The target is the bacterial DNA-binding protein HU-beta: MNKAELIEAIADAANLTKADAGRALDAVIDAITDALKKGDTVSLVGFGSFAVKERAERQGRNPQTGDSITIKAAKIPSFKCGKALKDAVN

The starting design is a 66-residue minibinder: QSKSETLKIALIMVAIAKYILKKFAEENGDDDDEVREQIKEIDRLVAALKRKLRNAEGEEEEEEEE

In silico complex, binder last:
């Protein structure tokens, strides 16, 4: 499903125009992305949850060589599927 | 609600999750393998949900295509 197809599905389901559905979709994506950037978790009951794992920059070791290495800071986004979504697939 | 409506809502929810992961990865820079794998799993879920939706919309008497 591409973005255009997703917008049409939202418009149909919510009885909105494509323009309104597109703006709503963009707003949802922006809102959740911004929350994750702040380190918040976004949990949607019946859908799933979004979380971010932060990895601070630090000294680590290569487990194969034992050499000291710098592990760069990283933010790793994740999505966990909720029960309703799992049931729909099965 | 009908089975096809439930499947359509599930498709919407899964596709939204895909776009959020993609946007976050783009804004934080490159390409974590974990993010790439999550997007692949989401694409599989979308394909599976699309197949189930077609079956639900096309069937009244448990008709299978092939």
């Amino acid at each position: 499903m591409n973005k255009a197809e997703l917008i049409e599905a939202i418009a149909d389901a919510a009885n909105l125009t494509k323009a309104d559905a597109g703006r709503a979709l963009d707003a949802v994506i922006d809102a959740i992305t911004d929350a994750l950037k702040k380190g918040d978790t976004v949990s949607l009951v019946g859908f799933g949850s979004f979380a971010v794992k932060e990895r601070a920059e630090r000294q680590g070791r290569n487990p194969q060589t034992g050499d000291s290495i710098t592990i760069k800071a990283a933010k790793i986004p994740s999505f966990k599927c909720g029960k309703a979504l799992k049931d729909a697939v099965n | 609600q009908s089975k096809s409506e439930t499947l359509k809502i599930a498709l919407i929810m899964v596709a939204i999750a895909k776009y959020i992961l993609k946007k976050f990865a783009e804004e934080n820079g490159d390409d974590d393998d974990e993010v790439r794998e999550q997007i692949k799993e989401i694409d599989r879920l979308v394909a599976a949900l699309k197949r189930k939706l077609r079956n639900a919309e096309g069937e009244e008497e448990e008709e299978e295509e092939e």

The site spans target helices carrying L6, I10, I29, L36, L85 and V89, along with strands carrying F47, F50 and the stretch from K75 to C81. The binder meets it with two helices joined by a loop. Every structure and outcome here is computed, and none is measured. Each mutant is built from the running best and compared with it. Target residues are labelled as such, and all others are the binder's.

Q: Is binding lost with A10->L, Y19->L and D30->I?

A: No, a gain is predicted. In the first helix, L19 gives up the tyrosine's contacts around target K3 and L6 and keeps target I29, while L10 only grazes the target. In the loop, I30 brushes target K75 to P77, where aspartate made no lasting contact. Nearby, V14 gains target F47 and L49 gains target L85. Better nonpolar packing may be responsible, though no replacement can be credited alone. All three enter the running best.

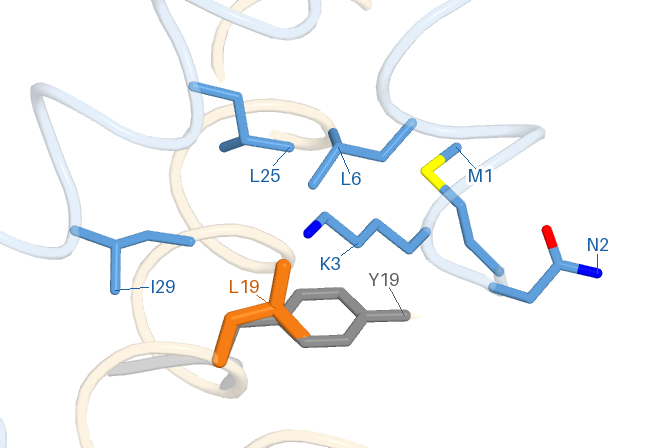
Y19->L near target K3, L6 and I29, with the old side chain gray, the new one orange and target residues blue. The close-ups each come from a single predicted structure, whose polar contacts are dashed; the discussion ignores those that don't recur across predictions.

Q: Does binding rise after I20->K and L21->Q?

A: No, it is predicted to fall sharply, and the model cannot place the mutant reliably. I20 had rested on target I29, I32 and F50, and L21 on target P77 and S78. Burying charged and polar groups there is probably costly.

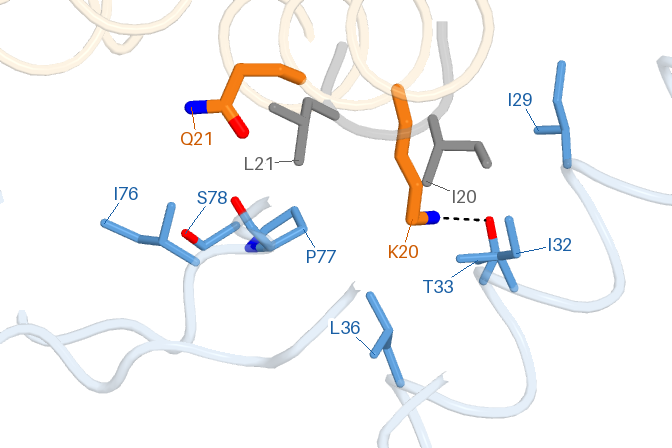
I20->K and L21->Q beside target I29, I32, P77 and S78.

Q: Should I expect L10->Y, I12->W and L49->D to leave binding intact, or change it?

A: Expect a change for the worse. Y10 reaches target C81 and L85, and W12 trades target I10 for M1 and A13. In the second helix, D49 loses target L85, while V14 slips off target F47 and L85. The rings may crowd their neighbours, and a carboxylate seems ill suited to this greasy patch.

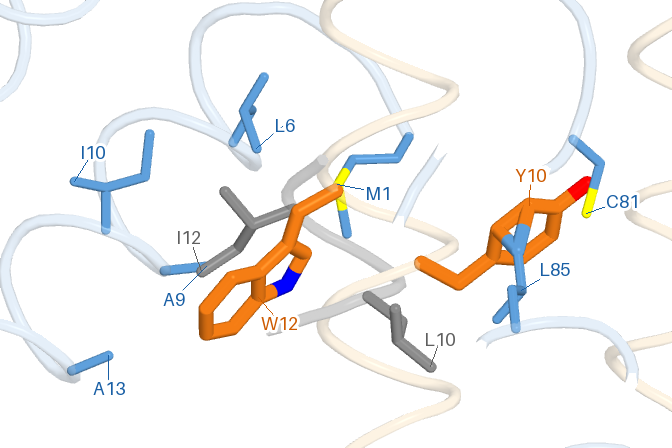
I12->W and L10->Y with target L6, A9, A13, C81 and L85.

Q: With F24->P and L49->W, is binding tightened or loosened?

A: Greatly loosened, by prediction, with no dependable binding position. F24 had filled the space among target L36, K37, V52, K75 and P77, and L49 had covered target L85 and V89. Proline removes the aromatic ring and probably disrupts the first helix.

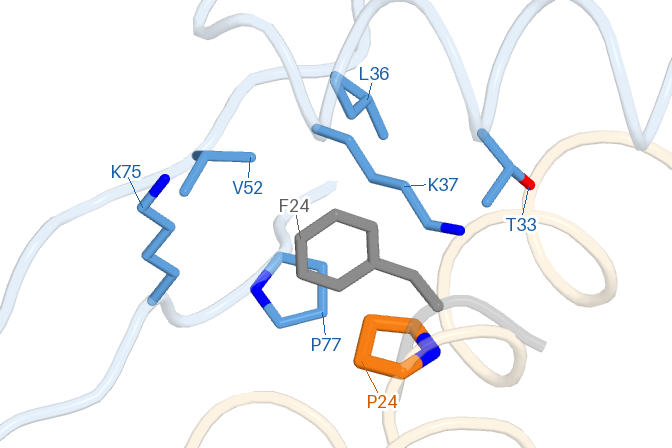
F24->P, laid onto the earlier design's pose, among target L36, K37, V52 and P77.

Q: Is binding lost with E27->P and E34->R?

A: Yes, predicted binding declines. P27, late in the first helix, drops the salt bridge to target K37. R34 merely skims target R55 and I76, whereas glutamate packed against that isoleucine. Likely costs are a strained helix and two arginines facing each other.

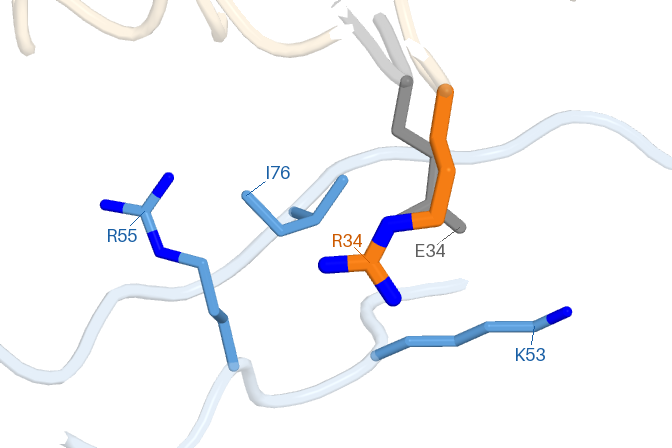
E34->R near target K53, R55 and I76.

Q: Does binding rise after L10->G and L49->W?

A: No, it falls in the prediction. G10 hardly meets the target, and glycine tends to destabilize helices. W49 keeps target L85 and V89, but L45 and A48 lose the latter, perhaps displaced by the ring. This mutant still docks, which points to proline as the bigger problem in the earlier W49 pairing.

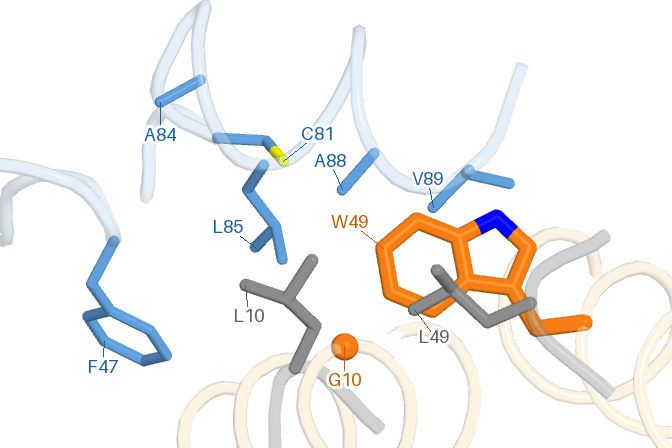
L49->W and L10->G by target F47, L85, A88 and V89.

Q: Should I expect L19->K, K23->W and F24->M to preserve binding, or change it?

A: Change it, for the worse, the model says. K19 moves from target I29 to K3 and L6, and W23 lacks the lysine's salt bridge to target D30. M24 holds only target L36 and P77, suggesting that methionine fills this pocket less well than phenylalanine.

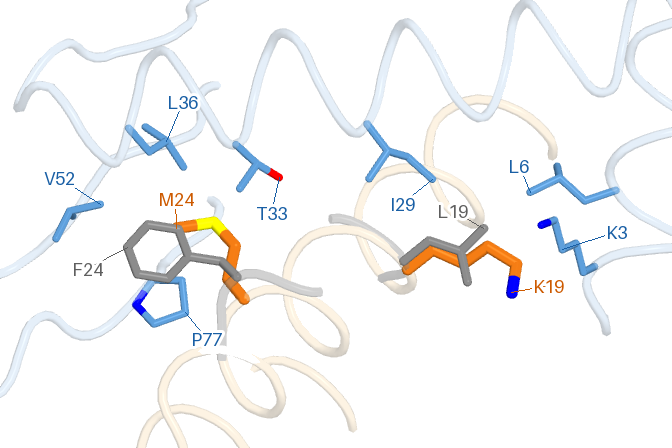
F24->M and L19->K with target K3, L6, I29, L36 and P77.

Q: With E34->F and K52->Y, is binding tightened or loosened?

A: Loosened, by the look of the prediction. In the second helix, F34 adds target K53 and S78, and Y52 adds target A88 while its hydrogen bond shifts from the backbone of target N90 to V89. Meanwhile F24 loses target V52, so the new packing may come at the expense of the existing fit.

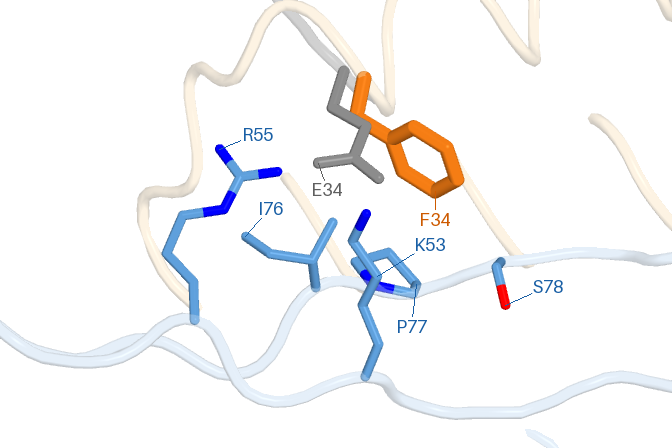
E34->F beside target K53, I76 and S78.

Q: Is binding lost with I12->F and L19->D?

A: Yes, computed binding declines. F12 keeps target L6 and I10 but loses A9. D19 scarcely reaches target I29, and K23 leaves that residue too. A short, charged side chain is probably a poor cover for isoleucine.

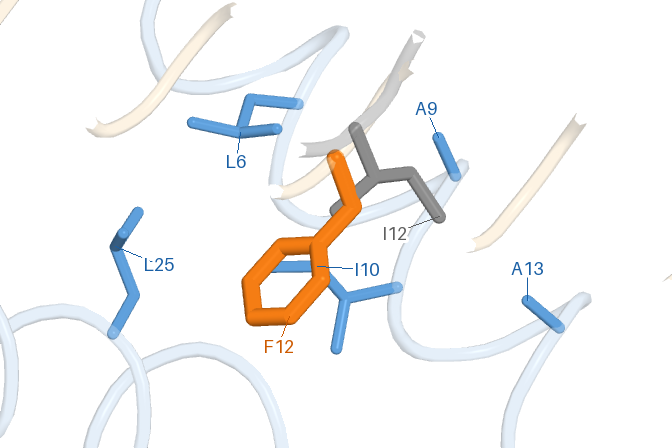
I12->F against target L6, A9 and I10.

Q: Does binding rise after V35->A and Q38->E?

A: Yes, it is predicted to rise. Early in the second helix, A35 settles on target I76 instead of P77. E38 exchanges hydrogen bonds to the backbone of target P77 and F79 for a salt bridge with target K53 and a hydrogen bond to target S78. A small residue and an acid plausibly suit this basic strand surface together. Both join the running best.

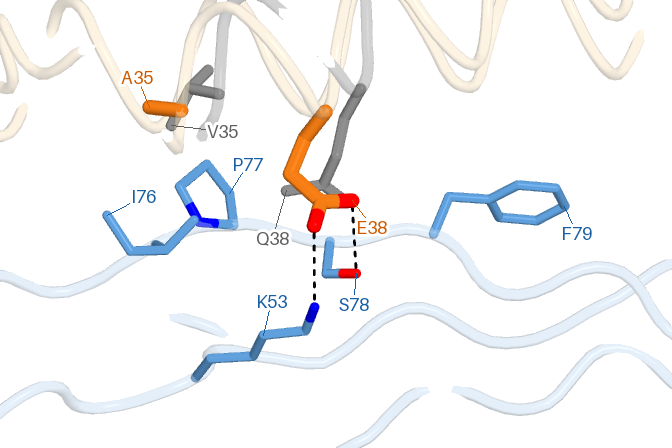
Q38->E and V35->A with target K53, I76, P77 and S78.

Q: Should I expect I30->V and L45->F to leave binding intact, or change it?

A: Expect it to weaken. V30 touches the target only lightly, as isoleucine did, and F45 swaps target F79 for L85. Both D32 and A35 lose target I76, hinting that the loop region sits less snugly.

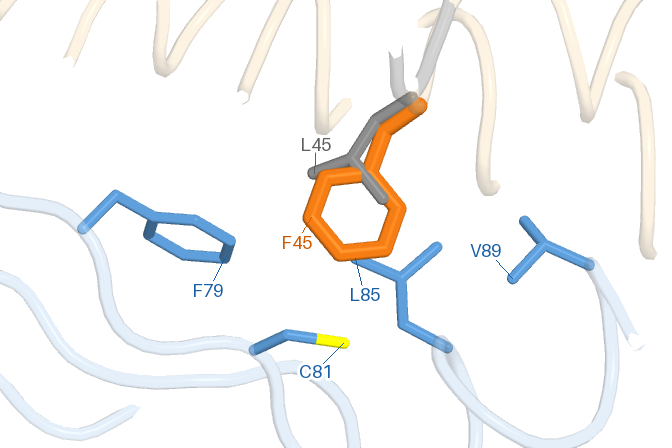
L45->F among target F79, C81, L85 and V89.

Q: With I20->T and K23->N, is binding tightened or loosened?

A: Seemingly neither, as modelled. T20 loses target I29 but retains I32 and F50. N23 replaces the salt bridge to target D30 with a hydrogen bond to target T33. Threonine is branched like isoleucine and uncharged, which may be why it is tolerated. The running best stays unchanged.

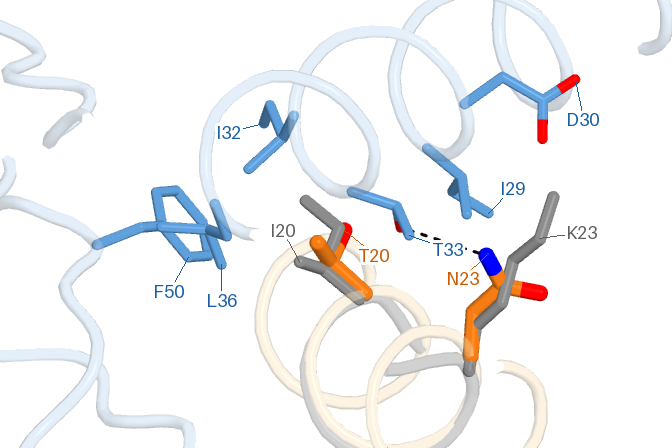
I20->T and K23->N near target I29, D30, I32, T33 and F50.

Q: Is binding lost with D32->R, A35->M and K52->T?

A: Yes, a decline is predicted. In the loop, R32 forfeits the aspartate's salt bridge to target R55 and its contact with target I76. M35 shifts from target I76 to P77, and T52 loses the hydrogen bond to target N90. Charge reversal beside an arginine is one plausible cause.

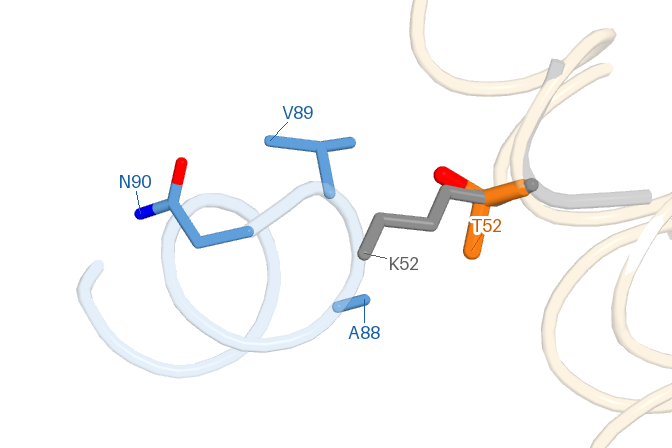
K52->T by target A88, V89 and N90.

Q: Does binding rise after L21->K and I30->H?

A: No, it drops steeply in the prediction, leaving no trustworthy docked structure. I30 had only brushed the target, whereas L21 lay against target P77 and S78. As with the glutamine mutant, losing a nonpolar side chain at 21 is the likelier culprit.

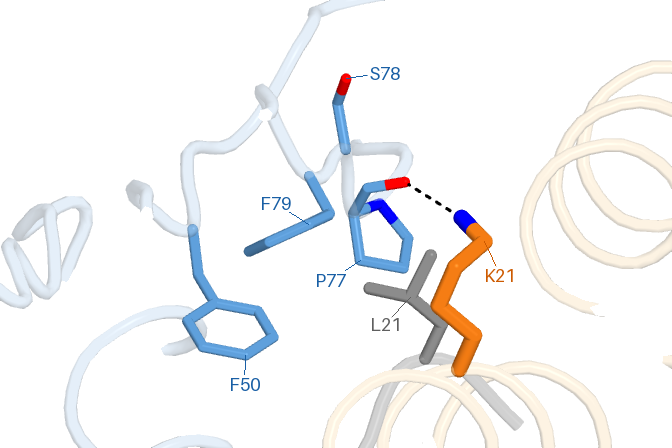
L21->K near target F50, P77, S78 and F79.

Q: Should I expect V14->S and E27->D to preserve binding, or change it?

A: Expect a change much for the better. S14 keeps target F47 but releases L85, and D27 loses the salt bridge to target K37. Elsewhere, A17 gains target F47 and L45 gains target L85. A smaller residue at 14 might let the helices settle closer, but the contacts do not explain so large a gain. Both replacements pass into the running best.

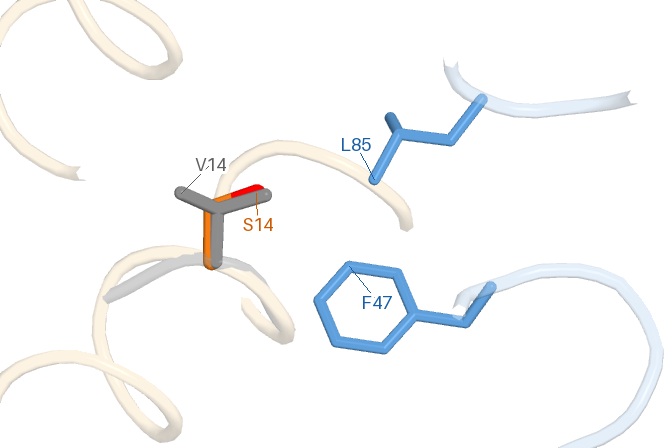
V14->S beside target F47 and L85.

Q: With K23->G and F24->W, is binding tightened or loosened?

A: Much loosened, according to the model. G23 abandons target I29 and T33. W24 keeps the phenylalanine's partners, adding target T33 and a hydrogen bond to the backbone of target K75, yet D32 and A35 come off target I76. Glycine may weaken the helix while the larger ring pushes the loop away.

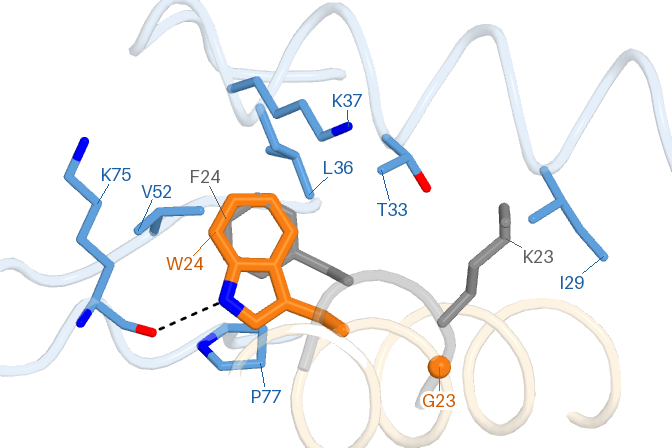
F24->W and K23->G with target I29, T33, L36, K75 and P77.

Q: Is binding lost with L21->F and L45->M?

A: Yes, predicted binding declines heavily. F21 adds target F50 and F79, and M45 also reaches target F79. However, A35 loses target I76, and E38 loses its hydrogen bond to target S78. Extra bulk between the helices and the target may pry these contacts apart.

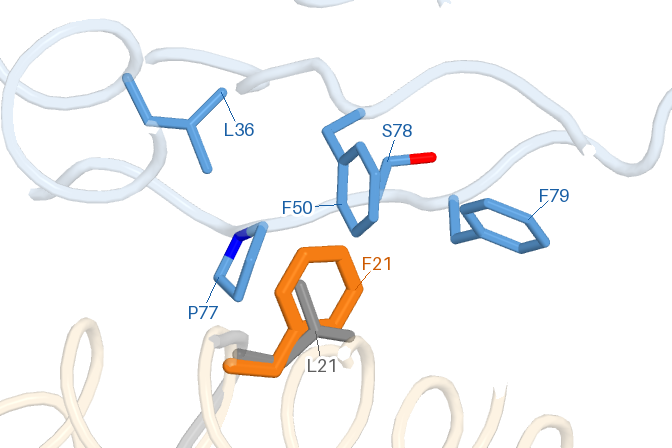
L21->F among target F50, P77, S78 and F79.

Q: Does binding rise after L7->Q and I30->V?

A: No, a large fall is predicted. Q7, early in the first helix, grazes target A88 just as leucine did, and V30 remains peripheral. A35 loses target I76, as in the other V30 mutant, but such small contact changes leave the size of the drop unexplained.

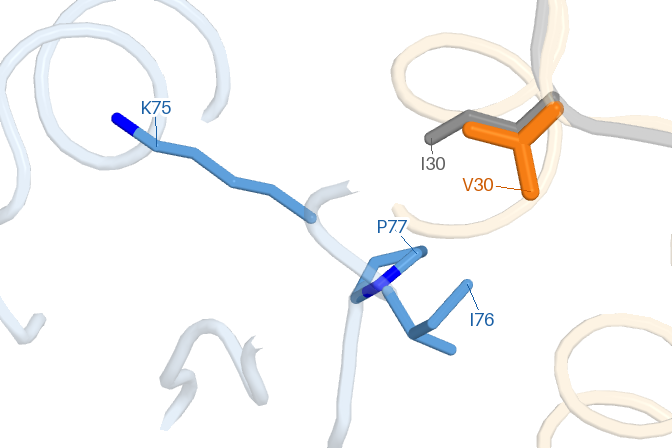
I30->V near target K75, I76 and P77.

The best design overall carries A10->L, V14->S, Y19->L, E27->D, D30->I, V35->A and Q38->E. Its modelled interface is confident, and it is predicted to bind far better than the start: QSKSETLKILLIMSAIAKLILKKFAEDNGIDDDEAREEIKEIDRLVAALKRKLRNAEGEEEEEEEE

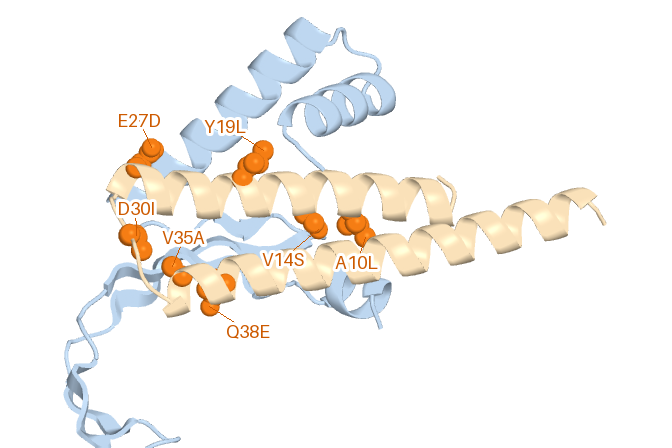
The final complex, with the target pale blue, the binder pale orange and side chains that differ from the start as orange spheres.

The predictions favor a closely fitted nonpolar core, though the replacements came in groups and individual preferences are inferred. In the first helix, I12 and I16 cover target L6, A17 meets target F47, F50 and F79, and L19 and I20 cover target I29, with threonine tolerated at 20 alongside N23. They favor leucine at 21 against target P77, phenylalanine at 24 by target L36 and V52, and a small serine at 14 paired with D27. In the second helix, L45 and L49 cover target L85, while K52 hydrogen bonds to target N90.

Around the loop, they favor acids at 32, 34 and 38 facing target R55 and K53, with I30 retained and a small A35 against target I76. They disfavor arginine at 32 or 34, charges at 19, 20, 21 or 49, proline or glycine in the first helix, and bigger rings in the core, which often add contacts while predicted binding worsens.